Substitutions in a nanobody against a MOSC domain-containing protein

The target is a MOSC domain-containing protein: MALNPDSPLGKLMATLPQTGQVTWIGVRPARDVAMLEVDAAQATTGIGLVGDRYKGGSGKRGITLLQAEHLPVIAALAGQAALAPATLRRNLVVVGIPLIALKGRRFRIGEVELEGTDPCDPCSRMEEALGPGGYNAMRGHGGLCARILRGGVLRIGDTVQAL

The starting nanobody, numbered sequentially along the chain, is: QLQLQESGPGLVKPSETLSLTCTVSGGSDKYDLALVGWIRQPPGKGLEWIGHIFSNGNPYYNPSLENRVTISVDTSKNQFSLKLSSVTAADTAVYYCARMRYIGVNEVGFRVRGQGTLVTVSS

This is the structural model for those sequences.
């Protein structure tokens, strides 16, 4: 949906004073293999993370980000006490900045520049990971996909901010 | 194998500052200090998280201690430190340094823990 950026709603949606922080990083070495938790990952411009199974194409899903605050929401809706960050198979867990506001915007994580592309919708495999109803428990809370505009090293603790 | 070793005085007088250093060795990753912190166990009680710090210098502290706690990291020396000011007998505990990981939004655990060092607060 395109909004007039000068409209009241357009101005509200553009207002993003928060900064975020990367609290967790993981890569997926292969299909059906557990995520590897890492303290840093090399982001390659236009592609993805070194060691991650994502192979590109358009690059629109080069990095996947999960809203940390959504972990307990997803857990509660899936009938579970808690969820480990690795369960949802997103590359980064980010706290403190509403990731939905980064859709269509350029942002920086440490030295790496990105553009938010699409919501990261859960796939059918989330039903296996979260149990019956897990796909829907994650739907709307699956995080943000992003394209890497300028590569570099992503580290836990890096600041996330809009450009 | 990553190893963590606490060092510092084992006896601290009331009202003074408890000061500990953790030296990290045996790691093969330049990010060994990416997320590190301190835990303590008072006599007869469970483990209490004191705080942690990312290598970029951003610290997070237990709210009950935050007015008295400073954690810092020195990546050039592969060390990080704890200072706890204005100590009382209630601060007597075994203090552990740890390489940490987030396990939830505001929940941290440890990946590797040091052996611990007893610090007694006494006149």
């Amino acid at each position: 949906m395109a909004l007039n950026p000068d409209s009241p709603l357009g101005k509200l949606m553009a207002t993003l004073p928060q900064t975020g922080q990367v609290t967790w990083i993981g890569v997926r070495p292969a299909r059906d293999v557990a995520m590897l938790e890492v303290d840093a990952a090399q982001a390659t411009t236009g592609i993805g993370l070194v060691g991650d199974r994502y192979k590109g194409g358009s690059g629109k899903r080069g990095i996947t980000l999960l809203q940390a605050e959504h972990l307990p929401v997803i857990a509660a809706l899936a009938g579970q006490a808690a969820l480990a960050p690795a369960t949802l198979r997103r590359n980064l867990v980010v706290v403190g900045i509403p990731l939905i506001a980064l859709k269509g915007r350029r942002f920086r994580i440490g030295e790496v520049e990105l553009e938010g592309t699409d919501p990261c919708d859960p796939c059918s495999r989330m039903e296996e990971a979260l149990g019956p109803g897990g796909y829907n428990a994650m739907r709307g809370h699956g995080g943000l996909c992003a394209r890497i505009l300028r590569g570099g090293v992503l580290r836990i603790g890096d600041t996330v901010q809009a450009l | 194998q990553l190893q963590l070793q606490e060092s510092g005085p084992g006896l601290v007088k009331p009202s003074e500052t408890l000061s500990l250093t953790c030296t990290v060795s045996g790691g093969s990753d330049k990010y060994d200090l990416a997320l590190v912190g301190w835990i303590r166990q008072p006599p007869g009680k469970g483990l209490e998280w004191i705080g942690h710090i990312f290598s970029n210098g951003n610290p997070y502290y237990n709210p009950s201690l935050e007015n008295r706690v400073t954690i810092s990291v020195d990546t050039s020396k592969n060390q990080f430190s704890l200072k706890l000011s204005s100590v009382t007998a209630a601060d007597t505990a075994v203090y552990y340094c740890a390489r940490m990981r987030y396990i939830g939004v505001n929940e941290v655990g440890f990946r590797v823990r040091g052996q611990g060092t007893l610090v007694t607060v006494s006149s």

Every structure here, and every gain, loss or lack of change in binding, is a computational estimate rather than a measurement.

Round 1. S55Y and Y60S go together into CDR2 of the starting nanobody, which has no reliable placement on the target and so no contacts to assign to either old residue. Computed binding goes up sharply, and the pair is carried forward as the working design. Y55 lies against target R155 and hydrogen bonds to target D158, while S60 makes no lasting contact. Tyrosine plausibly suits this spot by offering a flat ring to the arginine and a polar group to the aspartate, although this round cannot divide the credit between the two substitutions.

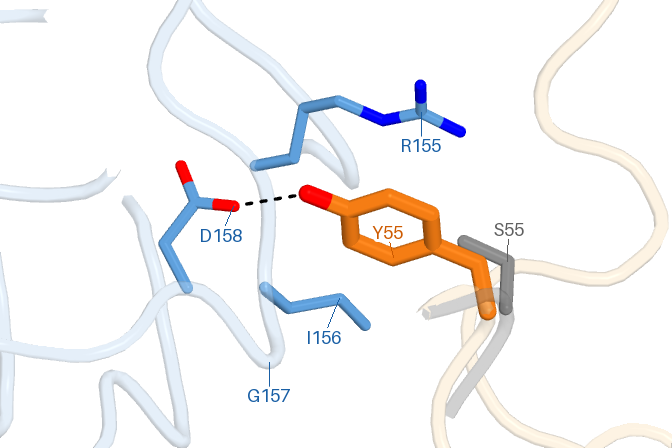
S55Y beside target R155, I156, G157 and D158, with the old side chain in gray, the new one in orange and target residues in blue. Throughout, dashed lines are the polar contacts of just the one model drawn; the text follows the consensus of the predictions, so the two can differ.

Round 2. Y31N replaces a CDR1 tyrosine that rests against target A40 and R155. The substitution is predicted to be about neutral, and the working design keeps Y31. The asparagine touches target D39 and hydrogen bonds to R155, so a polar interaction may be making up for the lost ring packing.

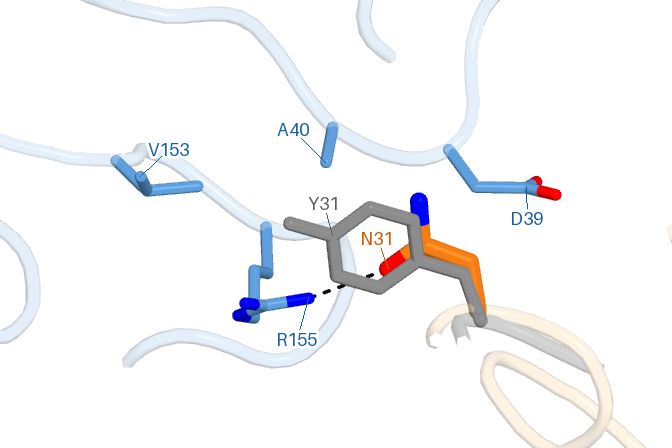
Y31N with target D39, A40, V153 and R155.

Round 3. Y55W enlarges the CDR2 ring that meets target R155 and hydrogen bonds to D158. Predicted affinity is much lower, so Y55 stays. The nanobody no longer settles into a dependable pose. Tryptophan is bulkier and lacks the hydroxyl, which suggests that the site needs more than an aromatic face.

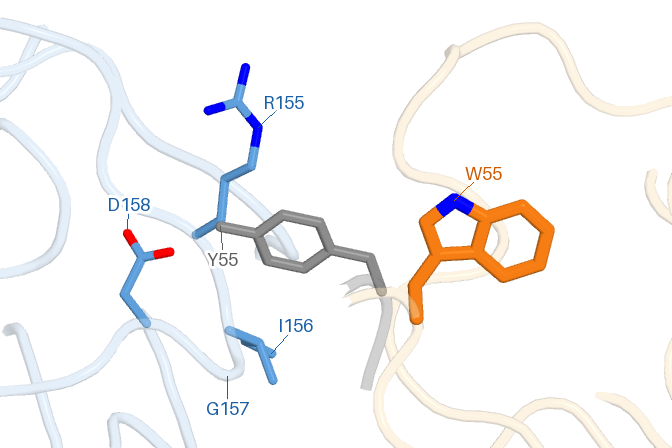
Y55W next to the target stretch from R155 to D158.

Round 4. N56T in CDR2 is paired with I103L in CDR3. N56 hydrogen bonds to the backbone of target G157, and I103 only grazes target L83, A84 and P85. The variant scores far below the working design, and both substitutions are dropped. Its placement is too uncertain to show new contacts. The branched threonine may disturb the backbone hydrogen bond, or leucine may reshape CDR3, but the effects cannot be separated.

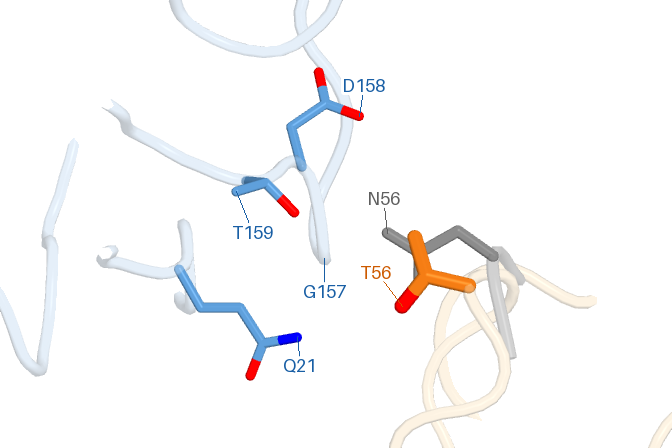
N56T among target Q21, G157, D158 and T159.

Round 5. N58D puts a negative charge on a CDR2 residue that lightly brushes target Q21. This is predicted to be strongly deleterious, and N58 is retained. No convincing pose emerges. Since the two side chains are nearly the same shape, the likely cause is the lost amide donor or the new charge, perhaps unwelcome on a face that carries target D158.

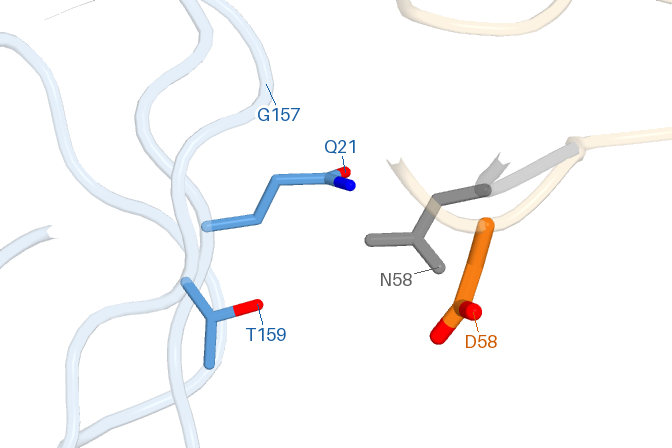
N58D laid onto the earlier design's pose, with target Q21, G157 and T159.

Round 6. L35I alters a CDR1 residue in marginal contact with target I156, while Y55S restores serine in place of the tyrosine that engages target R155 and D158. Computed binding falls steeply, and neither is kept. As at the start, the nanobody cannot be placed with confidence, even though S60 is still present. Loss of the tyrosine is the simplest reading, given rounds 1 and 3, but L35I may contribute.

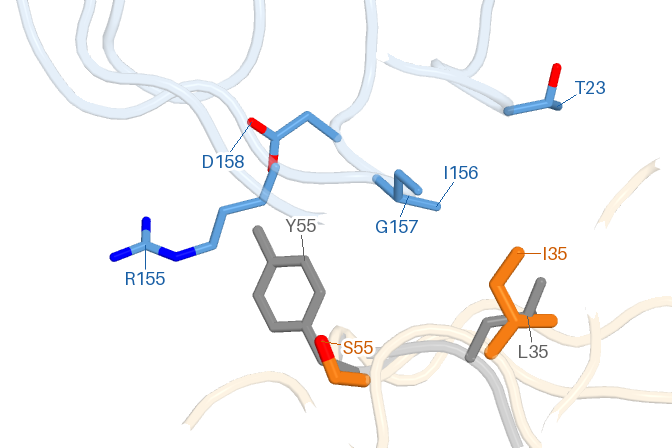
Y55S and L35I with target T23 and R155 through D158.

Round 7. D29T removes a negative charge from CDR1, at a position with no persistent contact to the target. Predicted affinity is lower, and the working design holds on to D29. Threonine makes no lasting contact either, so the interface does not explain the result. An effect on loop shape or longer-range electrostatics is possible.

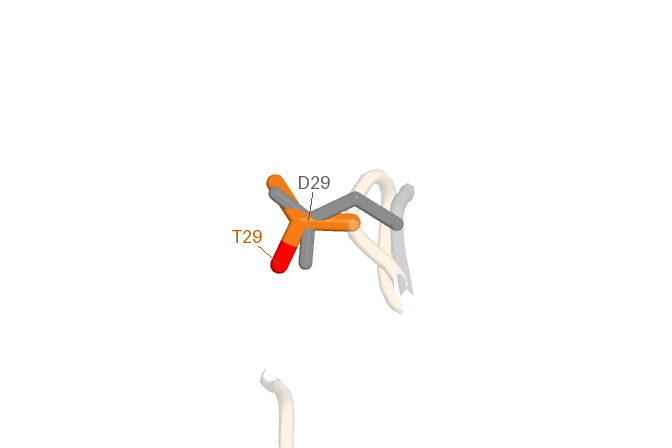
D29T, with no target residue near enough to be drawn.

Round 8. Y102F takes the hydroxyl off a CDR3 tyrosine that sits against target T23. The substitution is predicted to be highly deleterious and is not adopted. Phenylalanine still sits on T23, and binder Y31 even picks up a contact with target D39, so the contacts do not account for the loss. The hydroxyl appears to matter, perhaps by keeping the ring's edge compatible with water or by steadying the loop.

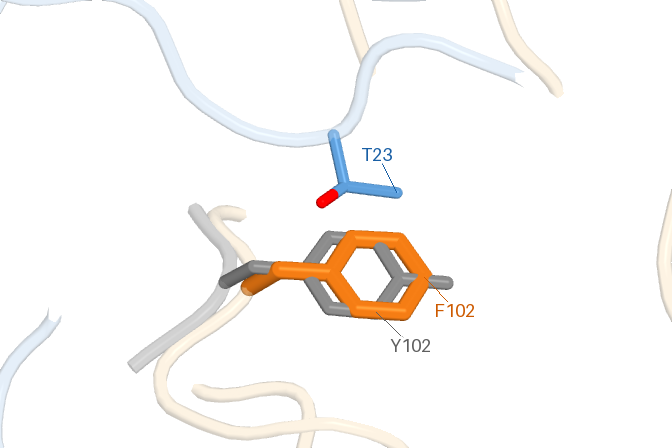
Y102F beside target T23.

Round 9. Y55I puts a branched aliphatic side chain where tyrosine meets target R155 and D158. The result scores far below the working design, which keeps Y55. There is no trustworthy pose to inspect. With isoleucine and tryptophan each losing on its own, and both serine-bearing designs faring poorly, the position seems to need ring and hydroxyl together, at the reach tyrosine gives them.

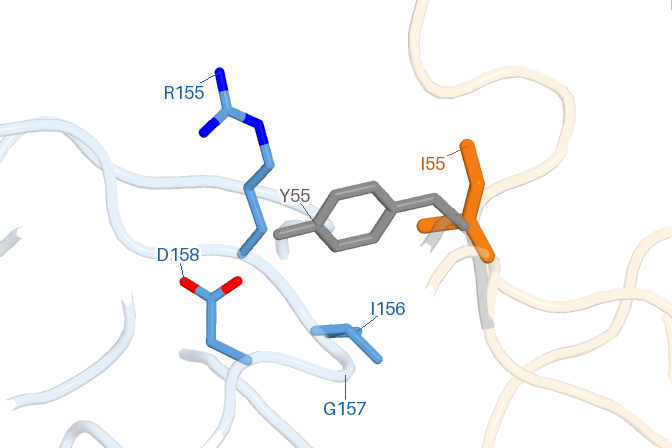
Y55I with target R155, I156, G157 and D158.

Round 10. V105Y enlarges a CDR3 residue that leans on A68, L71 and P72 in a target helix. The substitution is predicted to be strongly beneficial and joins S55Y and Y60S in the working design. Tyrosine keeps the contacts with A68 and P72 and trades L71 for E69. Its broad ring probably covers the alanine and proline better than valine can, and its polar tip should be comfortable near a glutamate, though no hydrogen bond is seen.

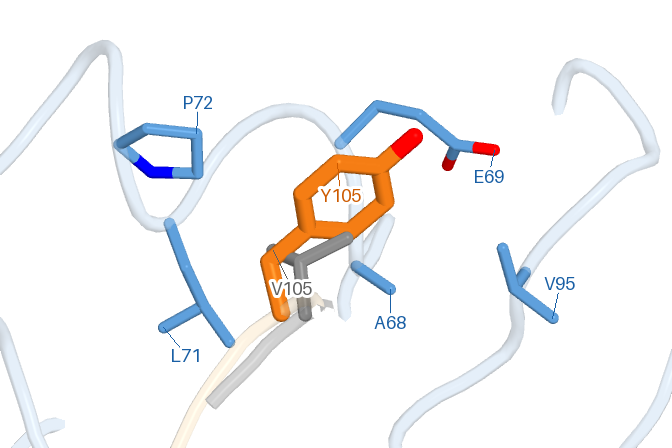
V105Y with target A68, E69, L71, P72 and V95.

Round 11. I103P changes the CDR3 residue that skims target L83, A84 and P85. Computed binding drops far below that of the new working design, so I103 remains. The variant has no well-defined position on the target. Proline restricts the backbone and removes its amide hydrogen, so it may distort the loop that presents binder Y102 and Y105, which would matter more than the light contacts of I103 itself.

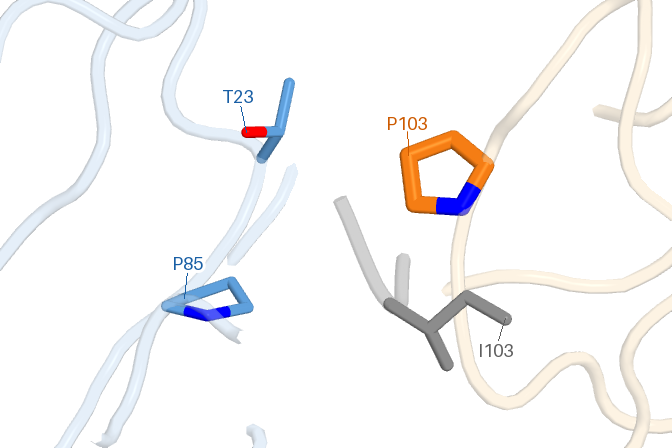
I103P superimposed on the earlier design's pose, with target T23 and P85.

Round 12. N58S shortens the CDR2 residue now resting against target Q21, and Y105V undoes the CDR3 tyrosine that covers target A68, E69 and P72. Predicted affinity is lower for the pair, and the working design is unchanged. S58 hydrogen bonds to Q21, while V105 holds A68 and P72 but does not reach E69. Round 10 makes the reversion the likely cause, and the effect of serine alone remains open.

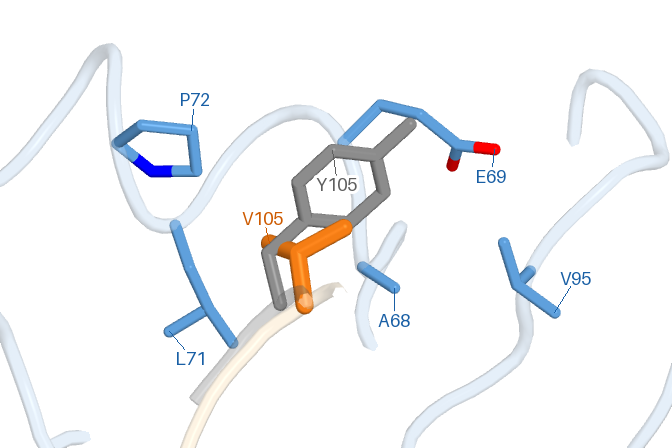
Y105V beside target A68, E69, L71, P72 and V95.

Round 13. F54R replaces a CDR2 phenylalanine nestled among target Q21, T23, I156 and G157. Computed binding goes down by a wide margin, and F54 is kept. The model no longer finds a reliable arrangement for the complex. The ring spans two segments of the target chain, and a flexible, charged arginine probably fills that space poorly, pays for shedding water and may be repelled by target R155.

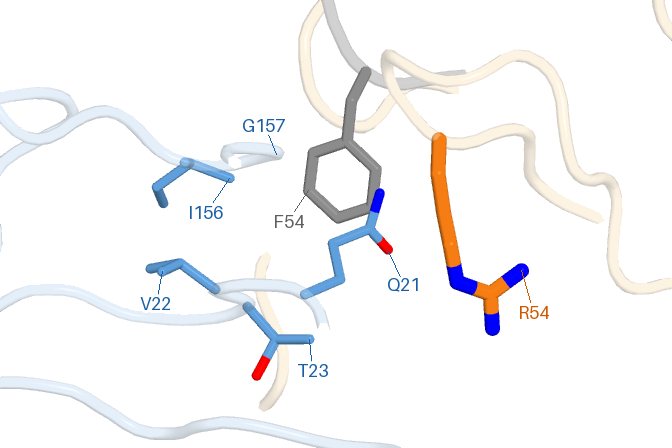
F54R among target Q21, V22, T23, I156 and G157.

Round 14. Y55W is combined with R99H in CDR3. In the working design, Y55 lies against target R155 and I156 and hydrogen bonds to D158, while R99 forms a salt bridge with target D39. Together they are predicted to be strongly deleterious, and neither is carried forward. W55 stays on R155 but hydrogen bonds to the backbone of I156 instead of to D158, and H99 only just reaches D39. Losing the salt bridge to a shorter, mostly uncharged histidine is plausibly costly, but Y55W alone gives a large drop in round 3, so the share due to R99H is unknown.

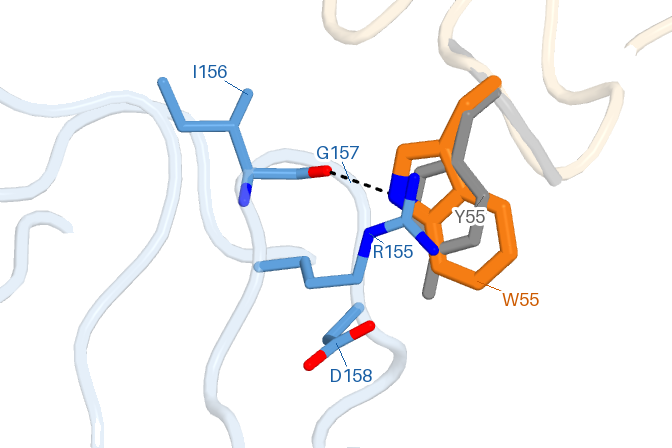
Y55W with target R155, I156, G157 and D158.

Round 15. N56S trims the CDR2 asparagine that hydrogen bonds to the backbone of target G157. The variant scores below the working design, so N56 stays. Serine keeps the bond to G157 and adds one to target Q21, which leaves the loss unexplained by contacts. Asparagine may better support the turn in CDR2, an idea that would also fit the threonine variant of round 4.

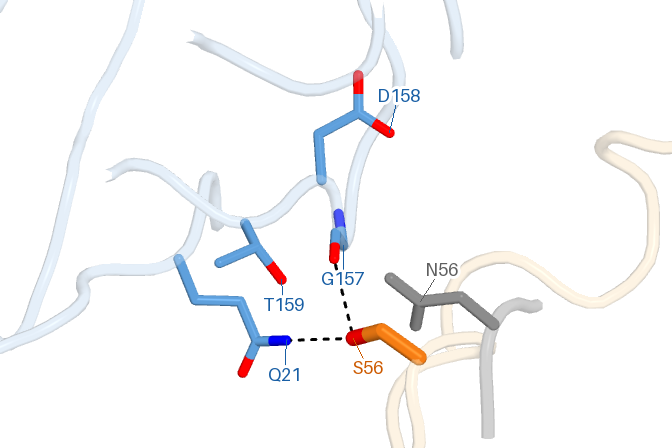
N56S with target Q21, G157, D158 and T159.

The best design overall is the working design from round 10, which carries S55Y, Y60S and V105Y. Its predicted affinity is far higher than that of the starting nanobody, and its interface is modelled with confidence.

Its sequence is: QLQLQESGPGLVKPSETLSLTCTVSGGSDKYDLALVGWIRQPPGKGLEWIGHIFYNGNPSYNPSLENRVTISVDTSKNQFSLKLSSVTAADTAVYYCARMRYIGYNEVGFRVRGQGTLVTVSS

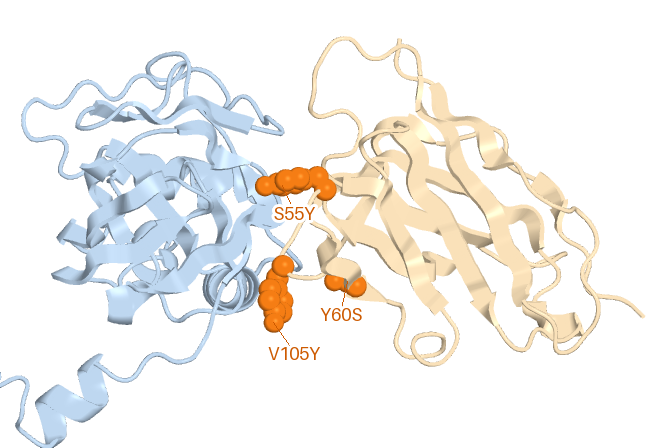
The whole final complex, with the target in pale blue, the binder in pale orange and the side chains changed by S55Y, Y60S and V105Y as orange spheres.

The predictions favor a binder that sets CDR2 against the target surface formed by Q21, T23 and R155 through D158. Binder position 54 does much better with phenylalanine than with arginine, and position 55 wants tyrosine, which lies on target R155 and I156 and hydrogen bonds to D158. Beside them, asparagine is preferred at 56, against the backbone of target G157, and the uncharged asparagine is preferred to aspartate at 58, against target Q21.

In CDR3, the predictions favor tyrosine at 102, on target T23, and tyrosine at 105, across the helix at target A68, E69 and P72. The final model also pairs binder R99 and R111 with target D39, and binder R101 with target E37. Positive side chains therefore look suited to this acidic patch, although none of the three is tested alone. In CDR1, A34 rests on target D39, and position 31 accepts tyrosine or asparagine about equally next to target R155.

The changes to avoid, by these predictions, are tryptophan or isoleucine at binder position 55, arginine at 54, aspartate at 58, phenylalanine at 102 and proline at 103, with lesser penalties for threonine at 29 and serine at 56. Several of these keep their contacts or sit where there is little contact to lose, so a lightly engaged loop residue is not necessarily free to change, and an extra hydrogen bond does not guarantee higher predicted affinity.